# Side-chain swaps in a nanobody modelled against RsmD

The target was the bacterial 16S rRNA (guanine(966)-N(2))-methyltransferase RsmD: MRVITGTARGRKLVTPEGLDTRPTTDMVKESIFSIIQFEIMGARVLDLFAGSGQLGIEALSRGAQSADFVDSDRRAITAVRQNLDSTGFADRARVYPMEAQTYLSGAAGRYDIAFLDPPYHHGLAAQALPEVAKRMESSGVIVCETQRDEELPEEVGGFRLYRTYRYGKIMLHVYRGREEEEA

The starting binder was a 124-residue nanobody (VHH): QVQLQESGGGLVQPGSSLRLSCAASGFKYGSGRDHWVRQAPGKGPEWVSSIYSKGDTTNYATSVKGRFSISRDNPSKTLYLQMNSLRPEDSAVYYCARLVRLLIGGTLIPRLYRGQGTQVTVSS

Modelled complex:
């Protein structure tokens, strides 16, 4: 897989060795970054369930200020660190080798963009969303990838499901803040 | 219709200061995170700084941190960039880029608007 656009465009990214993960296709990744294109500049990014780190790294390449990568699998963490080194983004990244719930229980909320791409089954996306919402700026955006048949809540804390997008068996769920008007 | 206009650029010597302004009109629901972006000849756009809607949080590119200061005045809908200790490497066209909130289908959606830019030239 490769960085699609930005300062590291064309740089090859490694996948976690021996880990049976499904990397986001270039088409889905292009769609994600088209959907959030206006939020990327200067953004603080969370890549929860980071895998290879491709989403957080793409955001950095497109002008995000910083990215935090969270994954509990050692092979994923190794891949993230290798990819950060090869793209030159290590000084704008932090890597957290821990489970998502553990990270979120200790984190102060400060993200503009959050990516949730958990492994299939067990409702991990739905479990993480409330805690992720607490860590978001009110004007932030959450992008959650699920299988087609997984249901997610319409509202989570200060965030509301804005739109869903379907790409074959994959669904993207975009949540945006509800801070409008009352301010 | 939303309109943005930058001003305050010019030709200055290294070490000088400049203050850029970005005036706005046509905002109905305000803006969220606002930015300064610059583009030097032959290069792509470079993010410089961001400020959040309440003015309480600011972020800077490493290359300008400590020298530049972003601020906003919400009543006048004006965004500012104070640039101190200017270097030749800071020479660029500077654009304000503002995430204006638009009501689309009952939901406030951010859209990025950018002005025409103001030229800053730092020449020894």
């Amino acid at each position: 897989m490769r960085v699609i656009t930005g300062t590291a465009r064309g740089r090859k990214l490694v996948t976690p060795e021996g880990l049976d993960t499904r990397p986001t296709t270039d088409m889905v990744k292009e769609s994600i970054f088209s959907i959030i294109q206006f939020e990327i500049m200067g953004a603080r990014v969370l890549d929860l369930f980071a895998g290879s780190g491709q989403l957080g790294i793409e955001a950095l390449s497109r002008g995000a200020q910083s990215a935090d990568f969270v994954d509990s699998d050692r092979r994923a963490i190794t891949a993230v660190r290798q990819n950060l080194d090869s793209t030159g983004f290590a000084d704008r990244a932090r890597v957290y080798p821990m489970e998502a719930q553990t990270y979120l229980s200790g984190a102060a909320g400060r993200y503009d963009i959050a990516f949730l791409d958990p492994p299939y089954h067990h409702g991990l996306a739905a479990q993480a969303l409330p805690e992720v919402a607490k860590r978001m700026e009110s004007s932030g955006v959450i992008v959650c990838e699920t299988q087609r048949d997984e249901e997610l809540p319409e509202e989570v804390g200060g965030f509301r499901l804005y739109r869903t997008y379907r790409y074959g068996k994959i669904m993207l769920h975009v949540y945006r803040g509800r801070e409008e008007e009352e301010a | 219709q939303v309109q943005l206009q930058e001003s305050g650029g010019g030709l200055v010597q290294p070490g000088s200061s400049l203050r850029l302004s970005c005036a706005a009109s046509g905002f109905k629901y305000g803006s969220g995170r606002d930015h300064w972006v610059r583009q030097a000849p032959g290069k792509g756009p470079e993010w410089v700084s961001s400020i959040y809607s309440k003015g309480d949080t600011t972020n800077y590119a490493t290359s300008v941190k400590g020298r530049f200061s972003i601020s906003r005045d919400n009543p006048s809908k004006t965004l500012y960039l104070q640039m101190n200790s200017l270097r030749p490497e800071d020479s660029a066209v500077y654009y304000c880029a503002r995430l204006v909130r638009l009501l689309i289908g009952g939901t406030l959606i951010p859209r990025l608007y950018r002005g025409q830019g103001t030229q800053v030239t730092v020449s020894s």

The site combined a helix of RsmD carrying F38 and E39, strand residues such as R44 and Y162, and loops that included M41, D112, E137 and the acidic C-terminal tail. Initially, binder H35, V37 and W47 surrounded target M41, binder R33 and Y52 met at target D112, and CDR3 rested on target F38 and Y162. All structures and outcomes described here were computed, and none was measured.

Residues are numbered sequentially along each chain, without an antibody scheme. Each round made one swap in the binder and compared it with the reference, the best design up to that point.

## CDR3 and CDR2 around the target's C-terminal region

Round 1 made the swap R101K in CDR3, where the arginine formed a salt bridge with target E179. The variant performed about as well as the reference and was not kept. The lysine only grazed target E182, which suggested that the bridge to E179 was dispensable at this stage.

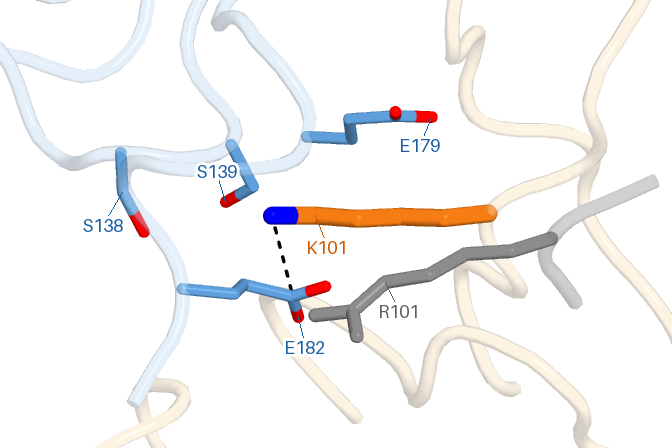
R101K is shown with the old side chain in gray, the new one in orange, and target S138, S139, E179 and E182 in blue. Dashes in these pictures mark polar contacts in a single prediction; the text follows the consensus of the predictions, so the two can differ.

In round 2, S53W replaced a CDR2 serine that lightly brushed target E179. Predicted binding was essentially unchanged, and the serine stayed. The tryptophan found no lasting partner, although binder P110 gained contact with target E39. The large ring apparently added little useful surface.

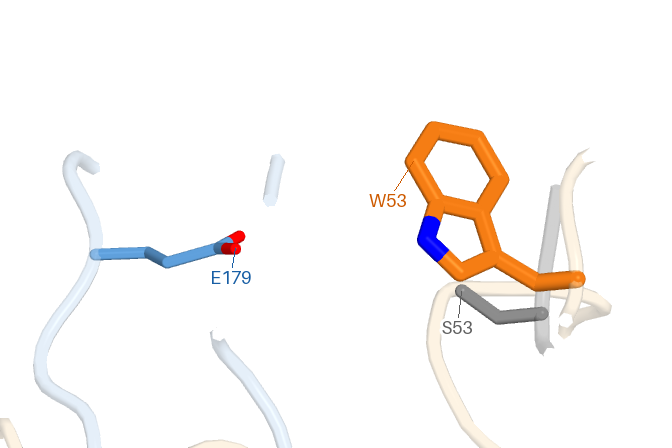
S53W is shown beside target E179.

Round 3 tested T107E, at a CDR3 threonine lying against target Y162. This variant outperformed the reference in silico and took its place. The glutamate formed a salt bridge with target R163, while binder R101 gained a hydrogen bond to the backbone of target G177. A longer, negatively charged side chain probably suited this strand because it could pair with an arginine that threonine had left unused.

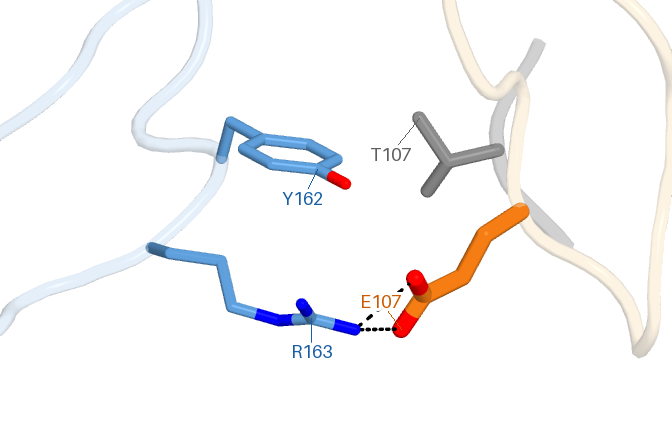
T107E is shown with target Y162 and R163.

Round 4 introduced P110Q, changing a CDR3 proline that rested on target R176. The result was a poorer predicted binder, and the proline was retained. The glutamine lay against target F38 instead, and binder R101 lost its hydrogen bond to target G177. Because proline restricts the backbone, it may have held CDR3 in a shape that supported contacts elsewhere along the loop.

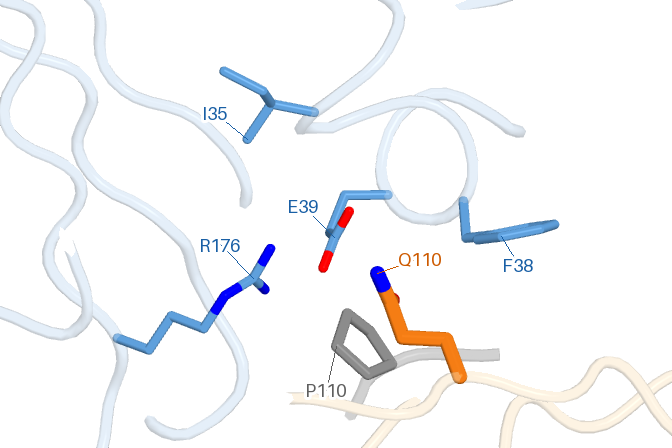
P110Q is shown among target I35, F38, E39 and R176.

## The CDR loops near target E137, M41 and the tail

Round 5 applied G55S to a CDR2 glycine with no consistent target contact. The variant was a better predicted binder and became the reference, now carrying T107E+G55S. The serine made only glancing contact with target E137. Elsewhere, binder R101 settled against target S139, and binder H35 eased away from target M41. These small changes did not clearly explain the gain, though replacing a flexible glycine may have steadied the loop.

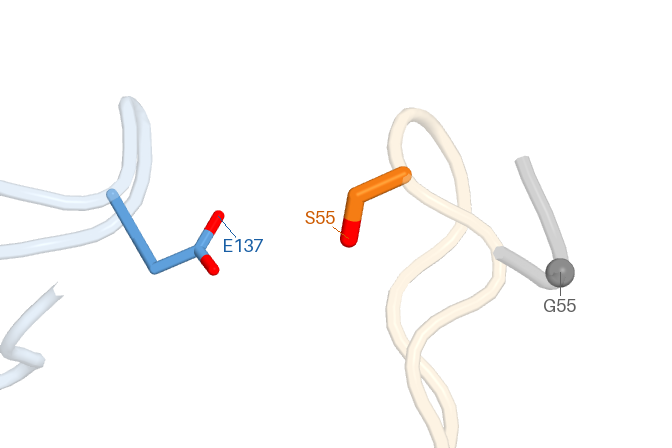
G55S is shown near target E137, with the old binder laid onto the new pose.

In round 6, Y29F removed the hydroxyl from a CDR1 tyrosine that had no regular partner on the target. The prediction hardly moved, so the reference stood. Phenylalanine did not engage the target either, consistent with a hydroxyl that contributed little in this design.

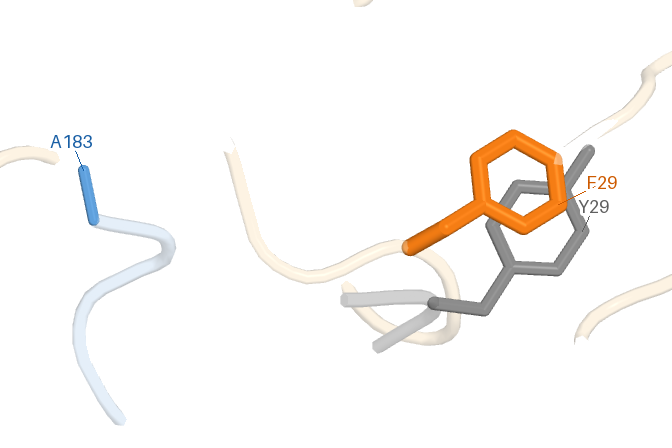
Y29F is shown with target A183.

Round 7 returned to CDR3 with R101E. By now the arginine hydrogen-bonded to the backbone of target S138, S139, G140 and G177, and its own backbone bonded to that of target E181. It also lay against target S139 and, despite their like charge, R176. The variant underperformed by a wide margin in silico and was discarded. Glutamate held no stable contact, and binder Y52 lost its packing against target R44. A carboxylate cannot donate hydrogen bonds to backbone carbonyls and was probably repelled by the acidic tail. Together with the tolerated lysine of round 1, this pointed to a preference for a positively charged donor.

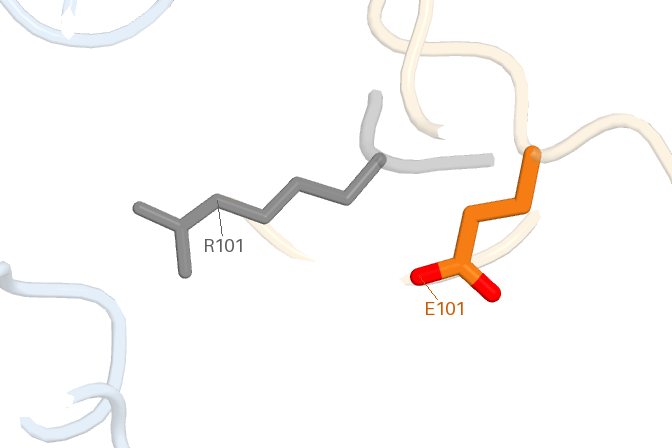
R101E is shown with the old binder laid onto the new pose and no target residue near enough to be drawn.

Round 8 examined H35A, at a CDR1 histidine then in marginal contact with target M41. Variant and reference were about level in silico, and the histidine remained. Alanine did not reach the target, binder P45 came against M41, and binder R33 lost its packing against target D112. The surrounding framework residues probably covered the methionine well enough without the histidine ring.

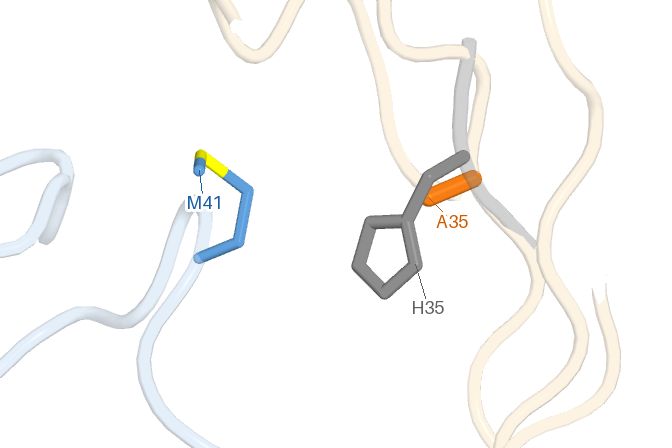
H35A is shown beside target M41.

In round 9, S31G removed a CDR1 serine that hydrogen-bonded to target E181. It made no appreciable difference to predicted binding and was not carried forward. The glycine skimmed target E179, while binder R33 and H35 gained packing against target A43 and M41, respectively. The bond to the tail was either worth little or offset by these adjustments.

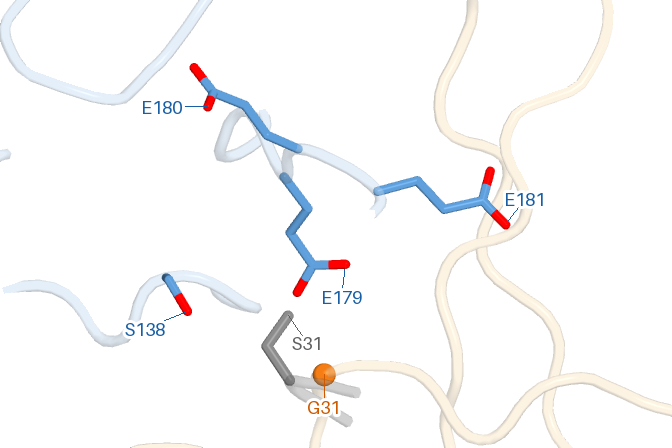
S31G is shown with target S138, E179, E180 and E181.

## CDR2 against target R44, D112 and E137

Round 10 made the swap T57S, at a CDR2 threonine that just reached target R44. A better predicted binder resulted, and the reference became T107E+G55S+T57S. The serine hydrogen-bonded to target E137. In CDR1, binder K28 gained a backbone-to-backbone hydrogen bond with target E182, Y29 met target E181, and R33 met target S139, although CDR3 residue L99 left target E39. Removing threonine's methyl group plausibly freed the hydroxyl to turn toward the glutamate.

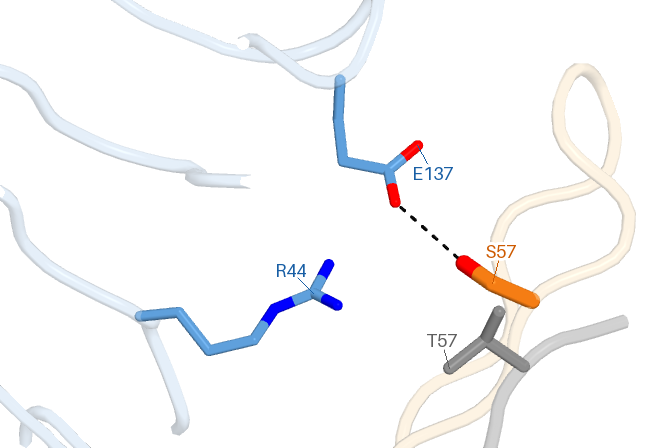
T57S is shown with target R44 and E137.

Round 11 followed with S57A, deleting the hydroxyl that bonded to target E137. The alanine variant underperformed in silico, so the serine was kept. Only a faint contact with E137 survived, and no other contacts were gained or lost. Since both threonine and alanine fared worse than serine, the position appeared to need a hydroxyl on a small, unbranched side chain.

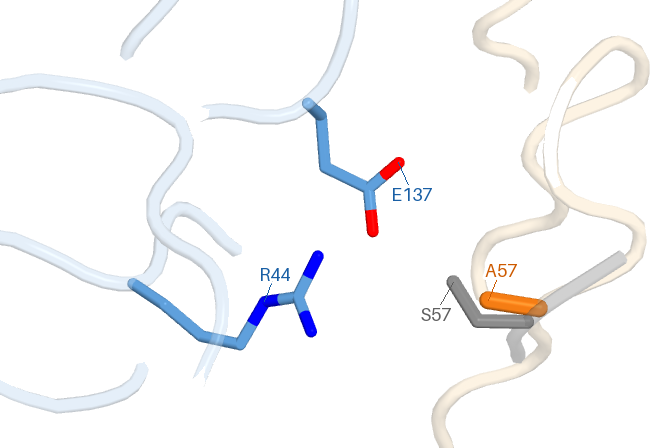
S57A is shown with target R44 and E137.

In round 12, Y52R replaced a CDR2 tyrosine that hydrogen-bonded to target R44 and D112 and lay against both, as well as E137. The variant roughly matched the reference in silico and was not adopted. Arginine formed a salt bridge with D112 and stayed against E137, but brought its positive charge close to R44. Binder S57 switched its hydrogen bond from E137 to R44, the backbone of binder Y60 bonded to target Q65, and binder R33 traded target S139 for A43. The new attractions and the repulsion may have approximately cancelled.

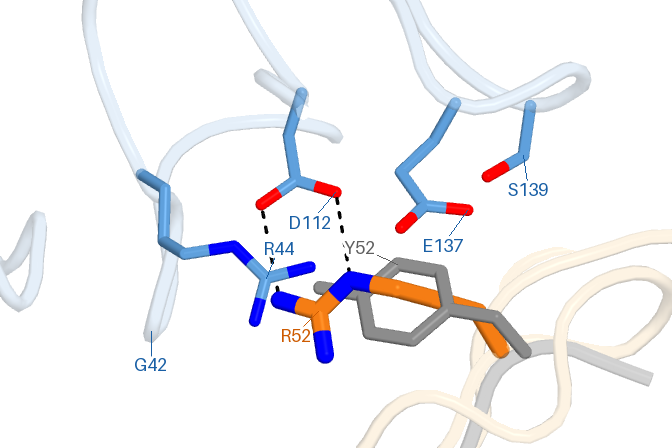
Y52R is shown among target G42, R44, D112, E137 and S139.

Round 13 tried Y52K at the same tyrosine, which still linked target R44 and D112. This was a far poorer predicted binder and was dropped. The nanobody could not be placed reliably on the target, so no new contacts could be assigned. Given that arginine was tolerated, positive charge alone was an unlikely cause. Tyrosine and arginine both end in flat groups that can pack and hydrogen-bond at once, and lysine may have lacked that shape.

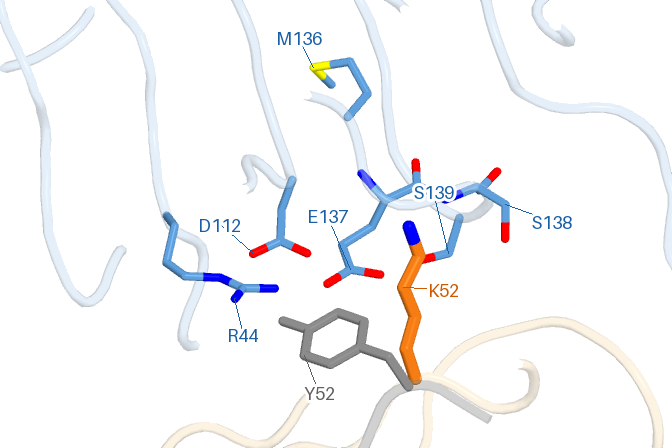
Y52K is shown with the variant laid onto the earlier design's pose, near target R44, D112, E137 and S139.

## CDR3 at the target strand and CDR1 at M41

Round 14 tested the reversion E107T, removing the glutamate paired with target R163. In silico, it underperformed the reference severely, and E107 was retained. The threonine lay against target Y162 and R176, and the binder shifted its pose. Binder N59 and I109 gained contacts with target Q65 and Y162, respectively, but the CDR1 contacts acquired in round 10 disappeared. In agreement with round 3, the salt bridge seemed to matter, perhaps by anchoring the orientation on which those contacts depended.

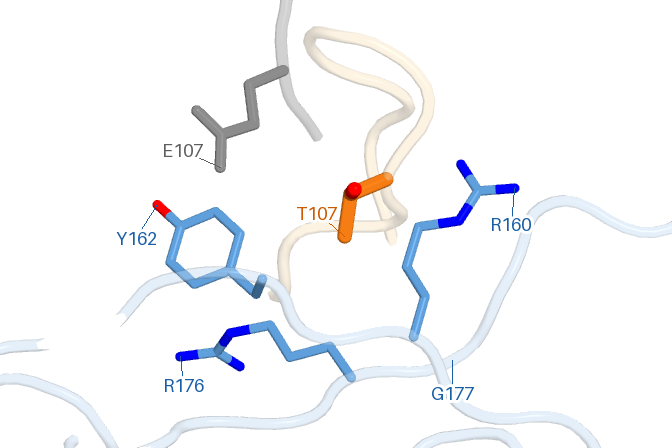
E107T is shown with target R160, Y162, R176 and G177, with the old binder laid onto the new pose.

Round 15 introduced H35F, at the histidine that in this reference sat against target M41. Predicted binding stayed about the same, as did the reference. Phenylalanine kept the methionine contact, joined by binder P45. Binder R33 gained a hydrogen bond to the backbone of target G42 but lost packing against D112. Binder K28 exchanged its backbone bond with target E182 for packing, and binder Y29 left target E181. With alanine also tolerated, position 35 appeared fairly indifferent to side-chain size.

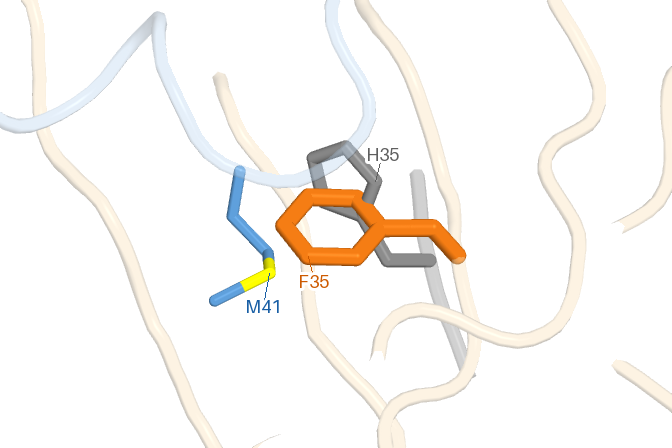
H35F is shown beside target M41.

## CDR2 and CDR1 at target R110 and D112

In round 16, S55D changed a CDR2 serine that by now hydrogen-bonded to target R110 and E137 and nestled against R110. The swap gave a much poorer predicted binder and was rejected. Aspartate made no persistent contact. Binder Y29, R33 and H35 lost their packing against target E181, S139 and M41, respectively, while binder N59 and L99 picked up target Q65 and E39. Although aspartate could in principle pair with R110, repulsion from E137 probably prevailed.

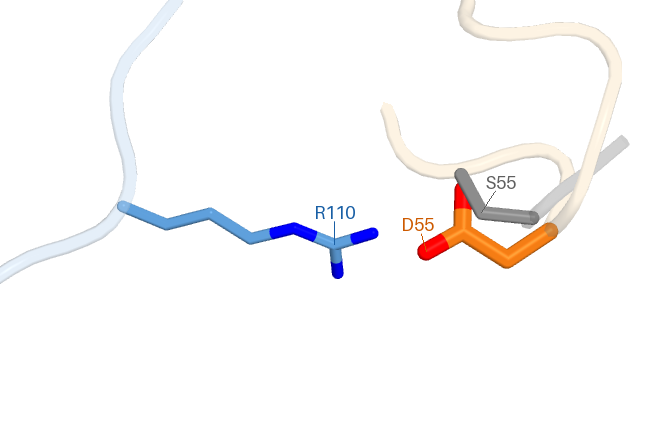
S55D is shown near target R110, with the old binder laid onto the new pose.

Round 17 made the swap R33N in CDR1. The arginine formed a salt bridge with target D112, hydrogen-bonded to the backbone of target E39 and M41, and lay against D112 and S139. The variant underperformed heavily in silico and was set aside. No dependable binding arrangement emerged. Asparagine, short and neutral, presumably could neither span these parts of the target nor complement the charge of D112.

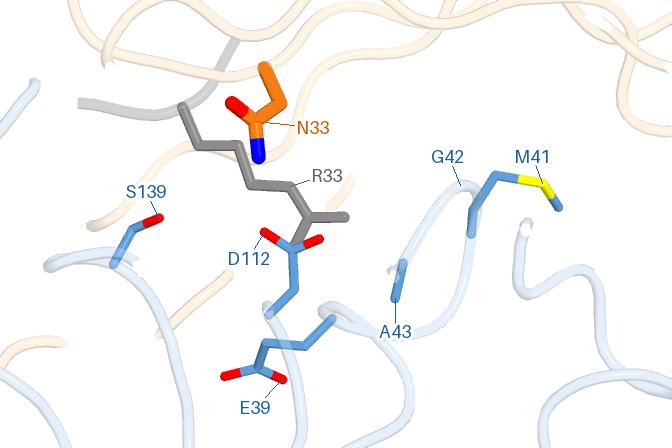
R33N is shown among target E39, M41, G42, A43, D112 and S139.

Round 18 tested S55N, again at the serine bridging target R110 and E137. It yielded a poorer predicted binder, though the loss was smaller than with aspartate, and the serine stayed. Asparagine only brushed the two target residues. Binder K28 and Y29 lost their contacts with the tail, and binder R33 lost its bond to the backbone of target M41. The larger side chain probably fitted this spot less well, with the charge of aspartate adding a further penalty.

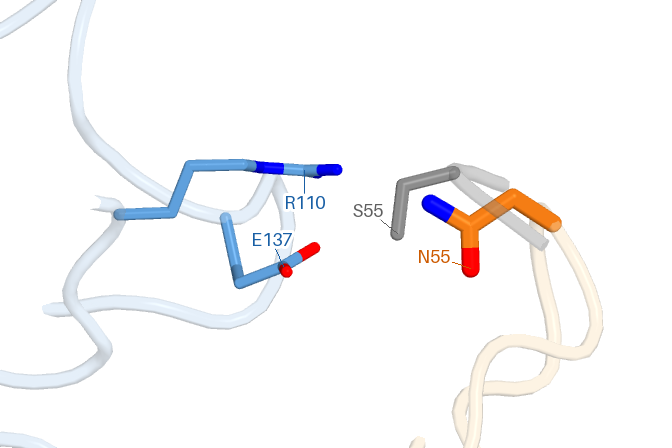
S55N is shown with target R110 and E137.

## The whole interface

The best design carried G55S+T57S+T107E and was a far better predicted binder than the starting nanobody, with a confidently modelled interface.

Its sequence was: QVQLQESGGGLVQPGSSLRLSCAASGFKYGSGRDHWVRQAPGKGPEWVSSIYSKSDSTNYATSVKGRFSISRDNPSKTLYLQMNSLRPEDSAVYYCARLVRLLIGGELIPRLYRGQGTQVTVSS

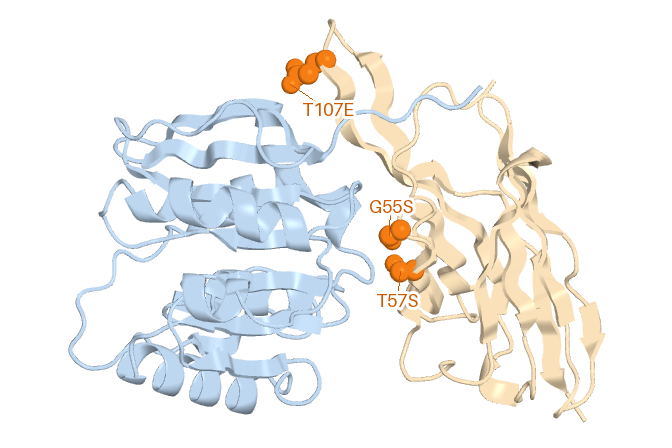
The final complex is shown with the target in pale blue, the binder in pale orange, and the side chains that differ from the start as orange spheres.

The predictions favored a binder with well-placed charges: arginine at 33 to reach target D112 and the backbone of E39 and M41, glutamate at 107 to pair with target R163, and a positive side chain at 101 near the acidic tail. In CDR2 they favored small, neutral serines at 55 and 57, both bonding to target E137 and the former also to R110. Position 52 suited a flat hydrogen-bonding group, either tyrosine or arginine, and proline was preferred to glutamine at binder position 110.

Binder V37, W47, L99 and L112 covered target M41 and F38 with nonpolar surface, but they were never swapped, so their contribution remained untested. The swaps tried at 29, 31, 35 and 53 made little difference. The changes most strongly disfavored by the predictions were an acid at 55 or 101, lysine at 52, asparagine at 33, and a return to threonine at 107.